# Reading an antibody interface, swap by swap

The target was a DUF7402 domain-containing protein from the PVC group: MKKFILISIGLLSLVNIYASDSTYRNVALNPKAGDGSYPQATTNSQYNDTTFAANNAINGQTSNIGYGKTMPSWGPHKRNDLWFKIDFGKEVEIDKAIIWVRAKFKPFAKIDHDSYFKSGVMEFSDGSKHSFTLDRTADAQELKFPKQKTKWVKFTKLVPNKNLWCGFTEVQIWGE

The starting binder was an antibody Fv: VH: EVQLVESGGGLVQPKGSLKLSCAASGFTFSKFSMNWVRQAPGKGLEWVARISKLGGEIVTYYADSVKDRFTISRDDSQSMLYLQMNNLKTEDTAMYYCVRGGIPYWGQGTSVTVSS VL: DIQMTQSPASLSASVGETVTITCRASGNIGIFVAWFQQKQGKSPQLLVYNVLFLEDGVPSRFSGSGSGTQYSLKINSLQPEDFGSYYCQHDGEYSLTFGGGTKLEIK

Co-folded model of the target and the binder:
């Protein structure tokens, strides 16, 4: 008479979900910015909706070449109350911005676009703020700040270095 | 291809009203500011009104000559621009053009004649 | 507000000649300048935008130039179809401003 011993093989496996390092990225990037998808860039001033629209500053183009039908930058009118805002469409956790300004770029020999914002403030959706300064360069400029969660970043208190037209060629916001 | 087609012009008496329309196609209408520009017979071009959307808000501007009499509006879902013209005067007699902001494309115009 | 002064108001020229039309702005207007051609009985048509760029289908004999307060449209080797009226435009923050126009007539 054989008695069967039932060995219950209960495999309790905990599936570890690994967070990928690839999740740290430019969360502001939208190559199709302006079609209603997120992220979206908005502003209280832009010269037009093609060459100088706010969404041009998040489309991934860091080169300010040509003002024909290419869309290289956000280009506002000259005002004391300018703001530029990136809405991520969701909450993100961020710690870095990378900015390209229109400096040392003269696509037309006789049209001077050598003005840039030398300083400003980043505002976050929780009401916190981070002041910054920028140098006169066409190269990428990195701005580090304490890690934080936010739904948007708003650039305010933008101070031009001279009374000429300013703008951003590209603004990147890094996080997850 | 960008296309702008105006309509709604006609003959109207002084102090009358008229509503102009502009049907737009060939671009994402909601992304662009829009203008009305007029040209009196044998005269140059005169800007009338602008409508923009900045930061999700509608913003309008008017020439002093039409302020408080004319109202510019838009319907982005229908890609339509409008000009409501009230209390019309003989000096409002002109061809009225719909003009896109940015790279400026023009419609063919609609004629408005204000005459008693 | 910016004012645009266009000159000359009228111009007579022969086919094959080169002409230049000028607009002077009352203040620095940067690159925010366009040029239009208007044939009699027709709407204005875009020739040049952002000072320098020819609209598609515009012959290369047209060219725009300028900066600051002074801007020009040049037409090399005039053709019969080039006669008509020409306007400069400034696109400002709130409004459009036009030059007074130039009537270009066959001599």
């Amino acid at each position: 008479m054989k008695k069967f011993i039932l060995i219950s093989i209960g495999l309790l496996s905990l599936v570890n979900i690994y967070a990928s390092d690839s999740t740290y990225r430019n969360v502001a990037l939208n190559p199709k910015a302006g079609d209603g998808s997120y992220p979206q860039a908005t502003t209280n001033s832009q010269y037009n909706d093609t060459t100088f629209a706010a969404n041009n500053a998040i489309n991934g183009q860091t080169s300010n070449i040509g003002y024909g039908k290419t869309m290289p930058s956000w280009g506002p009118h000259k005002r004391n109350d300018l703001w530029f805002k990136i809405d991520f469409g969701k909450e993100v956790e961020i710690d870095k911005a990378i900015i390209w300004v229109r400096a040392k770029f003269k696509p037309f020999a006789k049209i001077d676009h050598d003005s840039y914002f030398k300083s400003g403030v980043m505002e976050f959706s929780d009401g916190s703020k981070h002041s910054f300064t920028l140098d006169r360069t066409a190269d990428a400029q990195e701005l580090k700040f304490p890690k934080q969660k936010t739904k948007w970043v708003k650039f305010t208190k933008l101070v031009p270095n001279k009374n000429l037209w300013c703008g951003f060629t590209e603004v990147q916001i890094w996080g997850e | 291809e960008v296309q702008l087609v105006e309509s709604g012009g006609g003959l109207v008496q002084p102090k009358g009203s008229l509503k102009l329309s502009c049907a737009a196609s060939g671009f994402t209408f909601s992304k662009f500011s829009m203008n009305w520009v007029r040209q009196a017979p044998g005269k140059g071009l005169e800007w009338v009104a602008r409508i923009s959307k900045l930061g999700g808000e509608i913003v309008t501007y008017y020439a002093d000559s039409v302020k408080d009499r004319f109202t510019i509006s838009r319907d982005d879902s229908q890609s339509m621009l409008y000009l409501q013209m009230n209390n019309l005067k003989t000096e409002d007699t002109a061809m009225y053009y719909c003009v896109r902001g940015g790279i400026p494309y023009w419609g063919q115009g609609t004629s408005v004649t204000v005459s008693s | 507000d910016i004012q645009m002064t266009q000159s000359p108001a009228s111009l007579s020229a022969s086919v094959g000649e080169t002409v230049t039309i000028t607009c002077r702005a009352s203040g620095n207007i940067g690159i925010f300048v366009a040029w239009f051609q208007q044939k009699q009985g027709k709407s204005p048509q875009l020739l040049v935008y952002n000072v320098l760029f020819l609209e598609d289908g515009v012959p290369s004999r047209f060219s725009g130039s300028g900066s600051g307060t002074q801007y020009s449209l040049k037409i090399n080797s005039l053709q019969p179809e080039d006669f008509g009226s020409y306007y400069c435009q400034h696109d400002g923050e709130y409004s459009l401003t036009f030059g007074g126009g130039t009537k270009l007539e066959i001599k």

The site consisted mostly of loops. The heavy chain (HC) met the target around T43, Q46, D49 and T50. The light chain (LC) covered Y47, F52, Y67, F108, I111, H113 and W165, and formed salt bridges with K69 and R79.

Binder residues carry HC or LC and are numbered sequentially along each chain; unprefixed residues are the target's. All structures and binding effects here are a model's predictions, not measurements.

## 1. LC N28→E

Taken alone, LC N28→E was predicted to bind less tightly than the starting design. In CDR-L1, the asparagine had rested against W165. The longer, charged glutamate yielded no reliable pose, so its contacts were unknown.

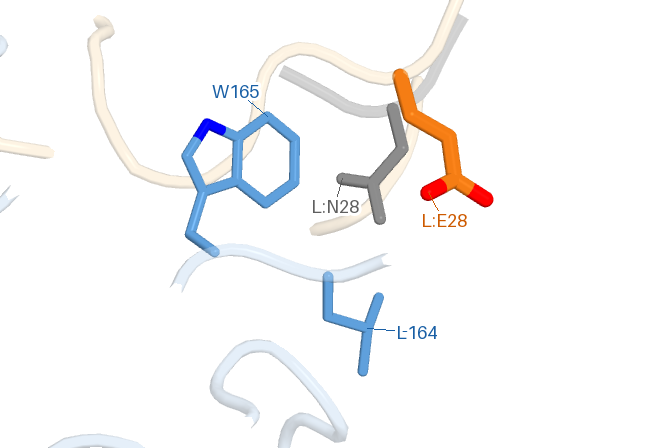
LC N28→E near L164 and W165, with the old side chain gray, the new one orange and target residues blue. In every panel, a dashed line is a polar contact in that particular model; some don't hold up in repeat predictions, and the text doesn't count them.

## 2. LC N28→M

Given LC N28→M, the binder was expected to bind far worse. Methionine might seem a natural partner for the W165 ring, but the model could not place this mutant with confidence.

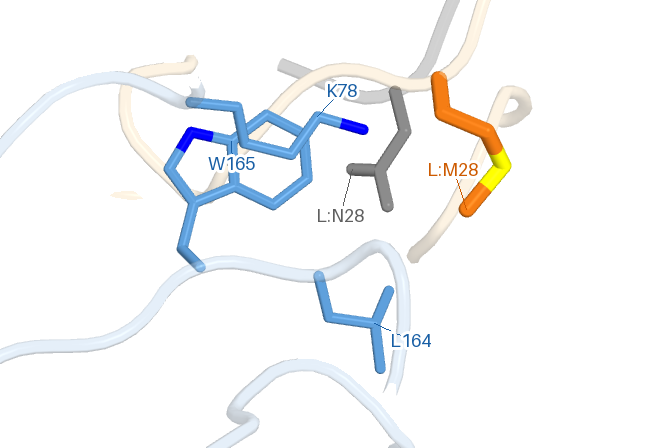
LC N28→M near K78, L164 and W165.

## 3. LC N28→F

The predicted verdict on LC N28→F was greatly reduced binding, again without a dependable pose. All three replacements were larger than asparagine, and the nonpolar ones fared worst, suggesting that this spot beside W165 suited a compact polar residue.

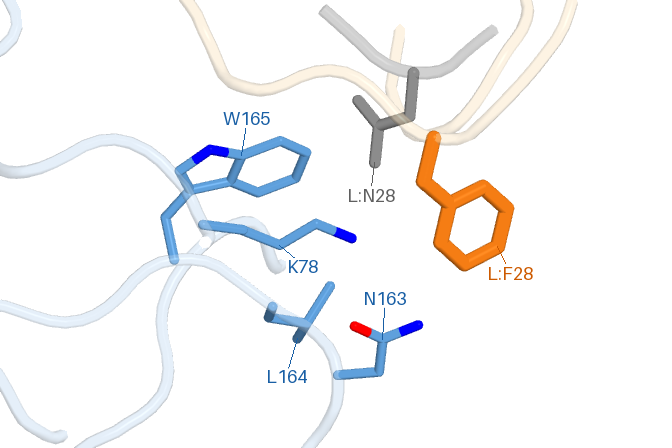
LC N28→F near K78, N163, L164 and W165.

## 4. HC G102→D

Per the model, predicted binding after HC G102→D moved upward, making this the best design so far. The CDR-H3 glycine had only grazed N48 and T50, whereas the aspartate hydrogen-bonded to N48 through its own backbone. LC I31 gained a backbone hydrogen bond to H113 but left F52, and HC F32 lost its packing on D49. Aspartate, being less flexible than glycine, may have steadied the loop.

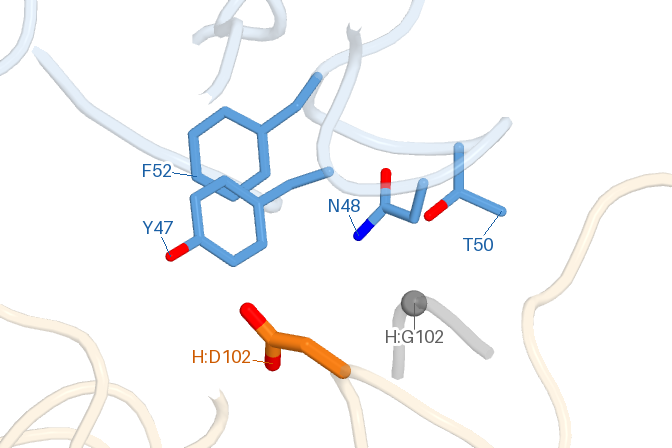
HC G102→D near Y47, N48, T50 and F52.

## 5. LC I29→V

On its own, LC I29→V was predicted to bind more tightly than the best design so far, and it was carried forward. Both side chains merely brushed W165, so the contacts did not explain the gain from shortening this CDR-L1 residue.

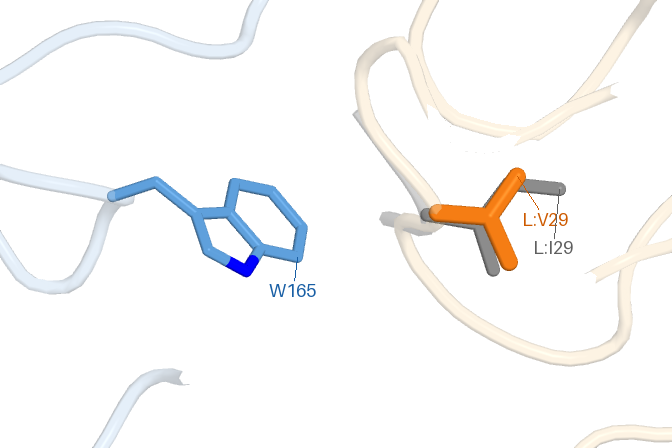
LC I29→V near W165.

## 6. LC G30→V

With LC G30→V, the binder was expected to bind much worse. The glycine had lain in faint contact with I111, D112, H113 and W165, and the mutant had no trustworthy pose. A branched side chain may have crowded this spot or prevented a backbone turn that glycine allowed.

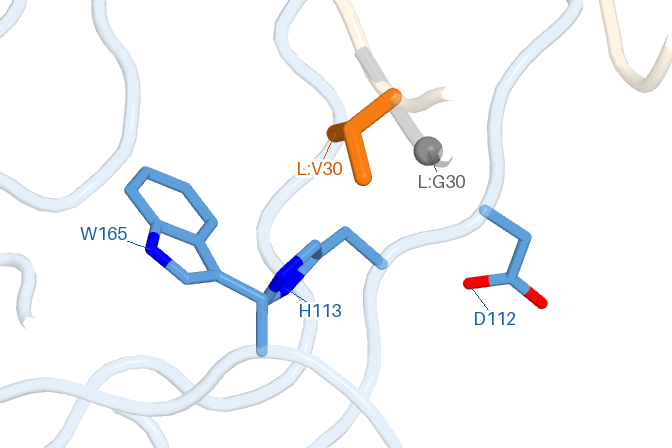
LC G30→V near D112, H113 and W165.

## 7. LC I31→L

The computed verdict on LC I31→L was reduced binding. Leucine preserved this CDR-L1 position's packing on Y67, F108 and H113, and its backbone hydrogen bond to H113, but lost I111. The two side chains are isomers, so the position of the branch probably mattered.

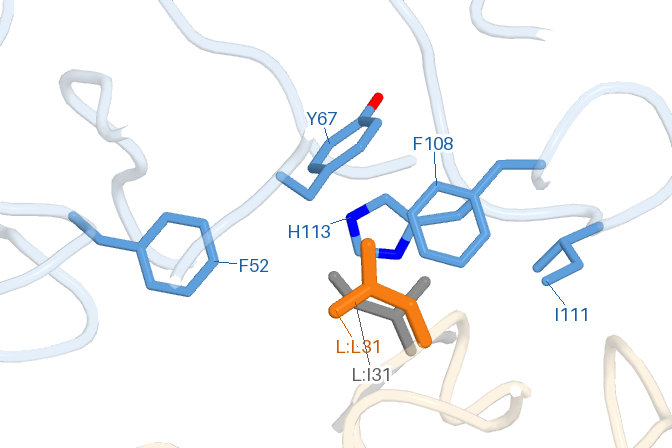
LC I31→L among F52, Y67, F108, I111 and H113.

## 8. HC I103→L

Modelled binding after HC I103→L rose, and the swap was kept. The CDR-H3 isoleucine had leaned on K69, while leucine made no lasting target contact. Elsewhere, HC S33 added a hydrogen bond to D49, HC F32 returned to D49, and LC I31 returned to F52. Meanwhile HC L54 left S45, and HC D102 lost packing and a hydrogen bond with N48. The benefit was presumably indirect, arising from how the loops settled.

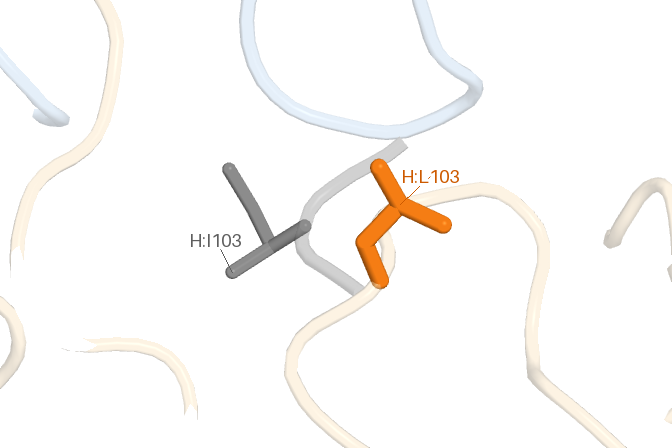
HC I103→L, with the old binder laid onto the new pose and no target residue close enough to draw.

## 9. LC E93→Y

By itself, LC E93→Y was predicted to bind less tightly than the best design so far. The CDR-L3 glutamate had hydrogen-bonded to S45, packed on H77 and R79, and formed a salt bridge with R79. Tyrosine still touched H77 and hydrogen-bonded to R79 and the N44 backbone. These neutral bonds apparently could not replace the charge pair.

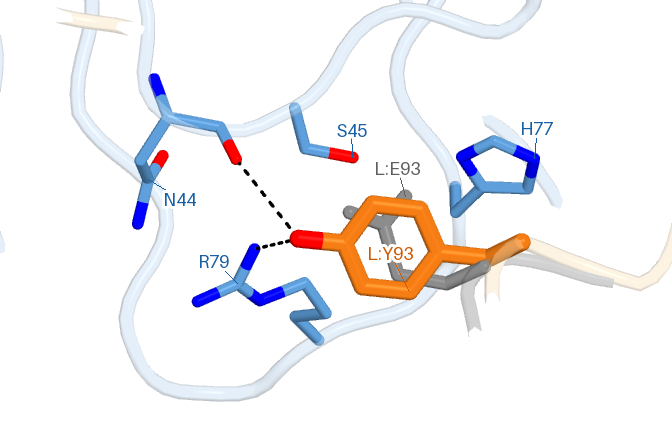
LC E93→Y near N44, S45, H77 and R79.

## 10. LC L52→T

Given LC L52→T, the binder was expected to bind worse. The CDR-L2 leucine had packed on P107 and I111, and the shorter, more polar threonine held no steady contact. Hydrogen bonds from LC N28 to D112 and from LC Y49 to the K69 backbone also disappeared. This nonpolar patch seemed to need leucine's reach.

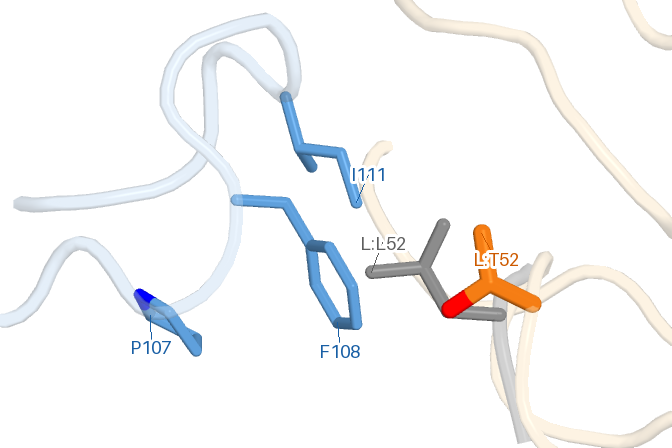
LC L52→T near P107, F108 and I111.

## 11. LC I31→H

The modelled verdict on LC I31→H was weaker binding. In the best design so far, isoleucine sat among F52, F108, I111 and H113. Histidine packed on Y67 and hydrogen-bonded to it, but kept only I111 of those partners and lost the backbone bond to H113. A flat polar ring probably fitted this largely hydrophobic cluster less well.

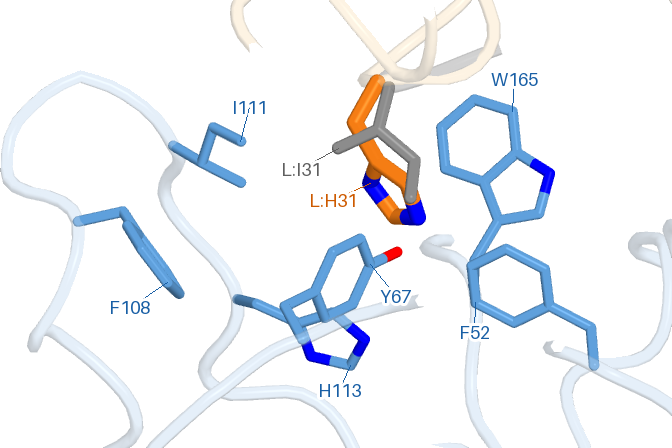
LC I31→H among F52, Y67, F108, I111 and H113.

## 12. HC G55→F

Predicted binding after HC G55→F fell sharply. By this stage, the CDR-H2 glycine only skimmed T43 and W83. Phenylalanine added packing on T43 and Q46, but distant hydrogen bonds from LC N28 to D112 and LC Y49 to the K69 backbone were lost. The ring may have disturbed the seating of the whole antibody.

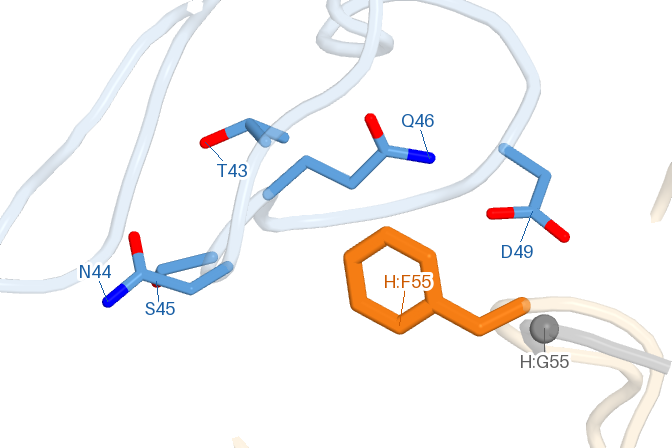
HC G55→F near T43, Q46 and D49, with the old binder laid onto the new pose.

## 13. HC G55→S

Taken alone, HC G55→S was predicted to bind less tightly than the best design so far. Serine hydrogen-bonded to the T43 backbone, while LC I31 gained Y67 and LC L52 gained F108. These contacts did not account for the decline; perhaps the loop needed glycine's backbone freedom.

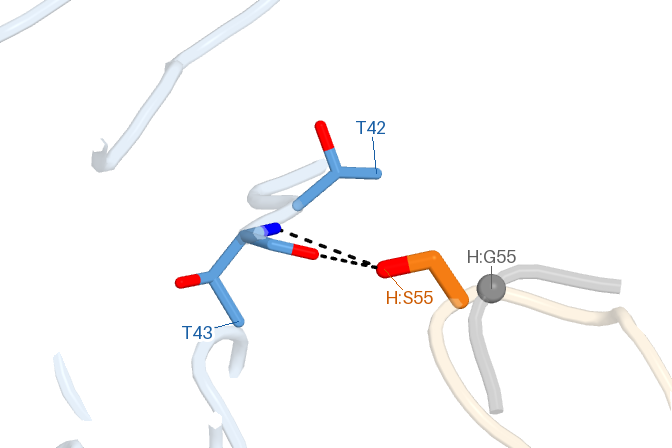
HC G55→S near T42 and T43, with the old binder laid onto the new pose.

## 14. HC G55→Y

With HC G55→Y, the binder was expected to bind far worse. Tyrosine packed on T43, S45 and Q46 and hydrogen-bonded to the backbone from N44 to Q46. However, the pose shifted: CDR-H3 gained contacts while HC F32 and HC S33 lost their hold on D49. Every side chain tried here was disfavored, the bulky ones most, suggesting little room to spare.

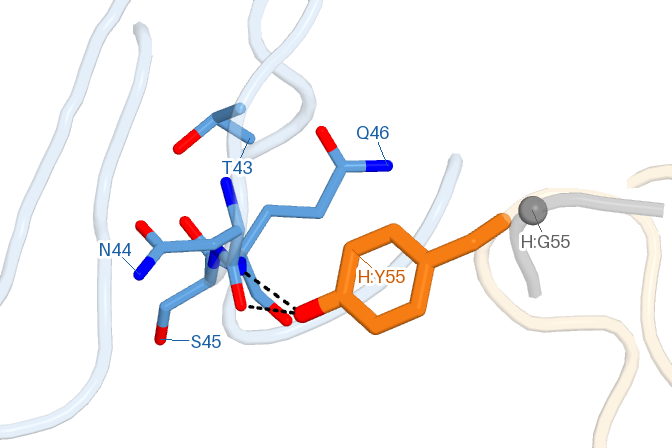
HC G55→Y near T43, N44, S45 and Q46, with the old binder laid onto the new pose.

## 15. LC I31→R

The predicted verdict on LC I31→R was reduced binding. Arginine kept H113, hydrogen-bonded to Y67 and formed a salt bridge with D114, but approached the like-charged R102 and gave up F52, F108 and I111. Leucine, histidine and arginine each surrendered some of isoleucine's nonpolar packing, a plausible common cause.

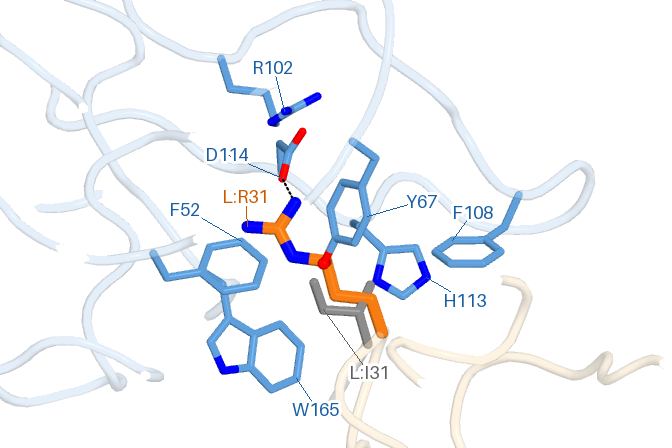
LC I31→R near F52, Y67, R102, F108, H113 and D114.

## 16. LC F32→M

Computed binding after LC F32→M moved downward. The CDR-L1 phenylalanine had packed on Y47, H113 and W165, and methionine retained only Y47 and W165. HC D102 gained contacts with N48 and D49, but LC N28 lost its bonds to D112. A flexible chain seemed a poorer match than a flat ring for these aromatic neighbors.

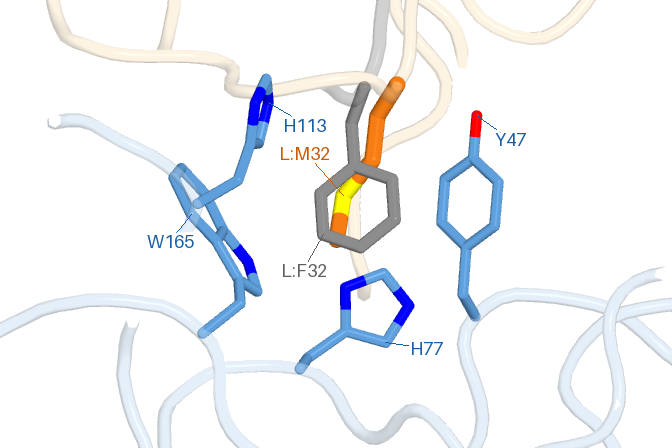
LC F32→M among Y47, H77, H113 and W165.

## 17. LC F32→I

On its own, LC F32→I was predicted to bind far less tightly than the best design so far. Isoleucine touched Y47 and F52 but missed both H113 and W165. The LC N28 bonds to D112 and the LC I31 backbone bond to H113 vanished, and HC D102 neared the like-charged D49. Shorter than methionine, isoleucine probably spanned even less of the space the ring had filled.

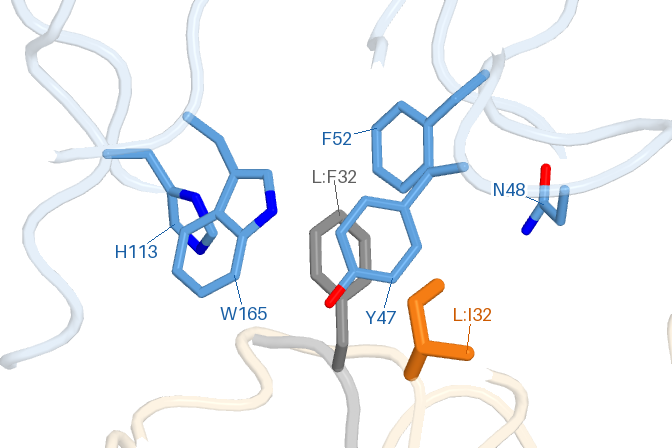
LC F32→I among Y47, F52, H113 and W165.

## The final design and what the target wants

The best design overall carried HC G102→D + LC I29→V + HC I103→L: VH: EVQLVESGGGLVQPKGSLKLSCAASGFTFSKFSMNWVRQAPGKGLEWVARISKLGGEIVTYYADSVKDRFTISRDDSQSMLYLQMNNLKTEDTAMYYCVRGDLPYWGQGTSVTVSS VL: DIQMTQSPASLSASVGETVTITCRASGNVGIFVAWFQQKQGKSPQLLVYNVLFLEDGVPSRFSGSGSGTQYSLKINSLQPEDFGSYYCQHDGEYSLTFGGGTKLEIK

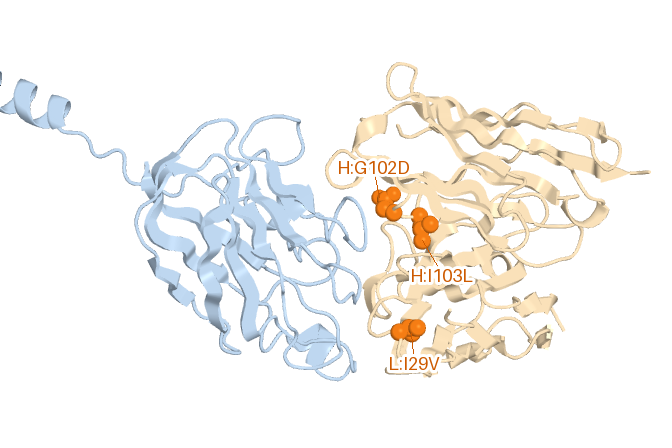
The final complex, with the target pale blue, the binder pale orange and the changed side chains as orange spheres.

It was predicted to bind far better than the start, with a confidently modelled interface. None of the three swapped residues was a steady contact in that final pose, so they probably helped by positioning their neighbors.

The predictions favored an interface carried mainly by the light chain: isoleucine at LC 31 among F52, F108, I111 and H113, an aromatic ring at LC 32 against Y47, H113 and W165, and leucine at LC 52 over P107 and I111. Around that core, they favored compact, polar LC N28 bonding to D112 and acidic LC E93 paired with R79. Other contacts were present but never varied, including LC F53 on Y67 and F108, LC E55 with K69, and HC F32 and HC S33 on D49.

The predictions argued against replacing the glycines at LC 30 and HC 55, enlarging LC N28, removing the charge at LC 93, or trading well-fitted nonpolar packing for new polar bonds.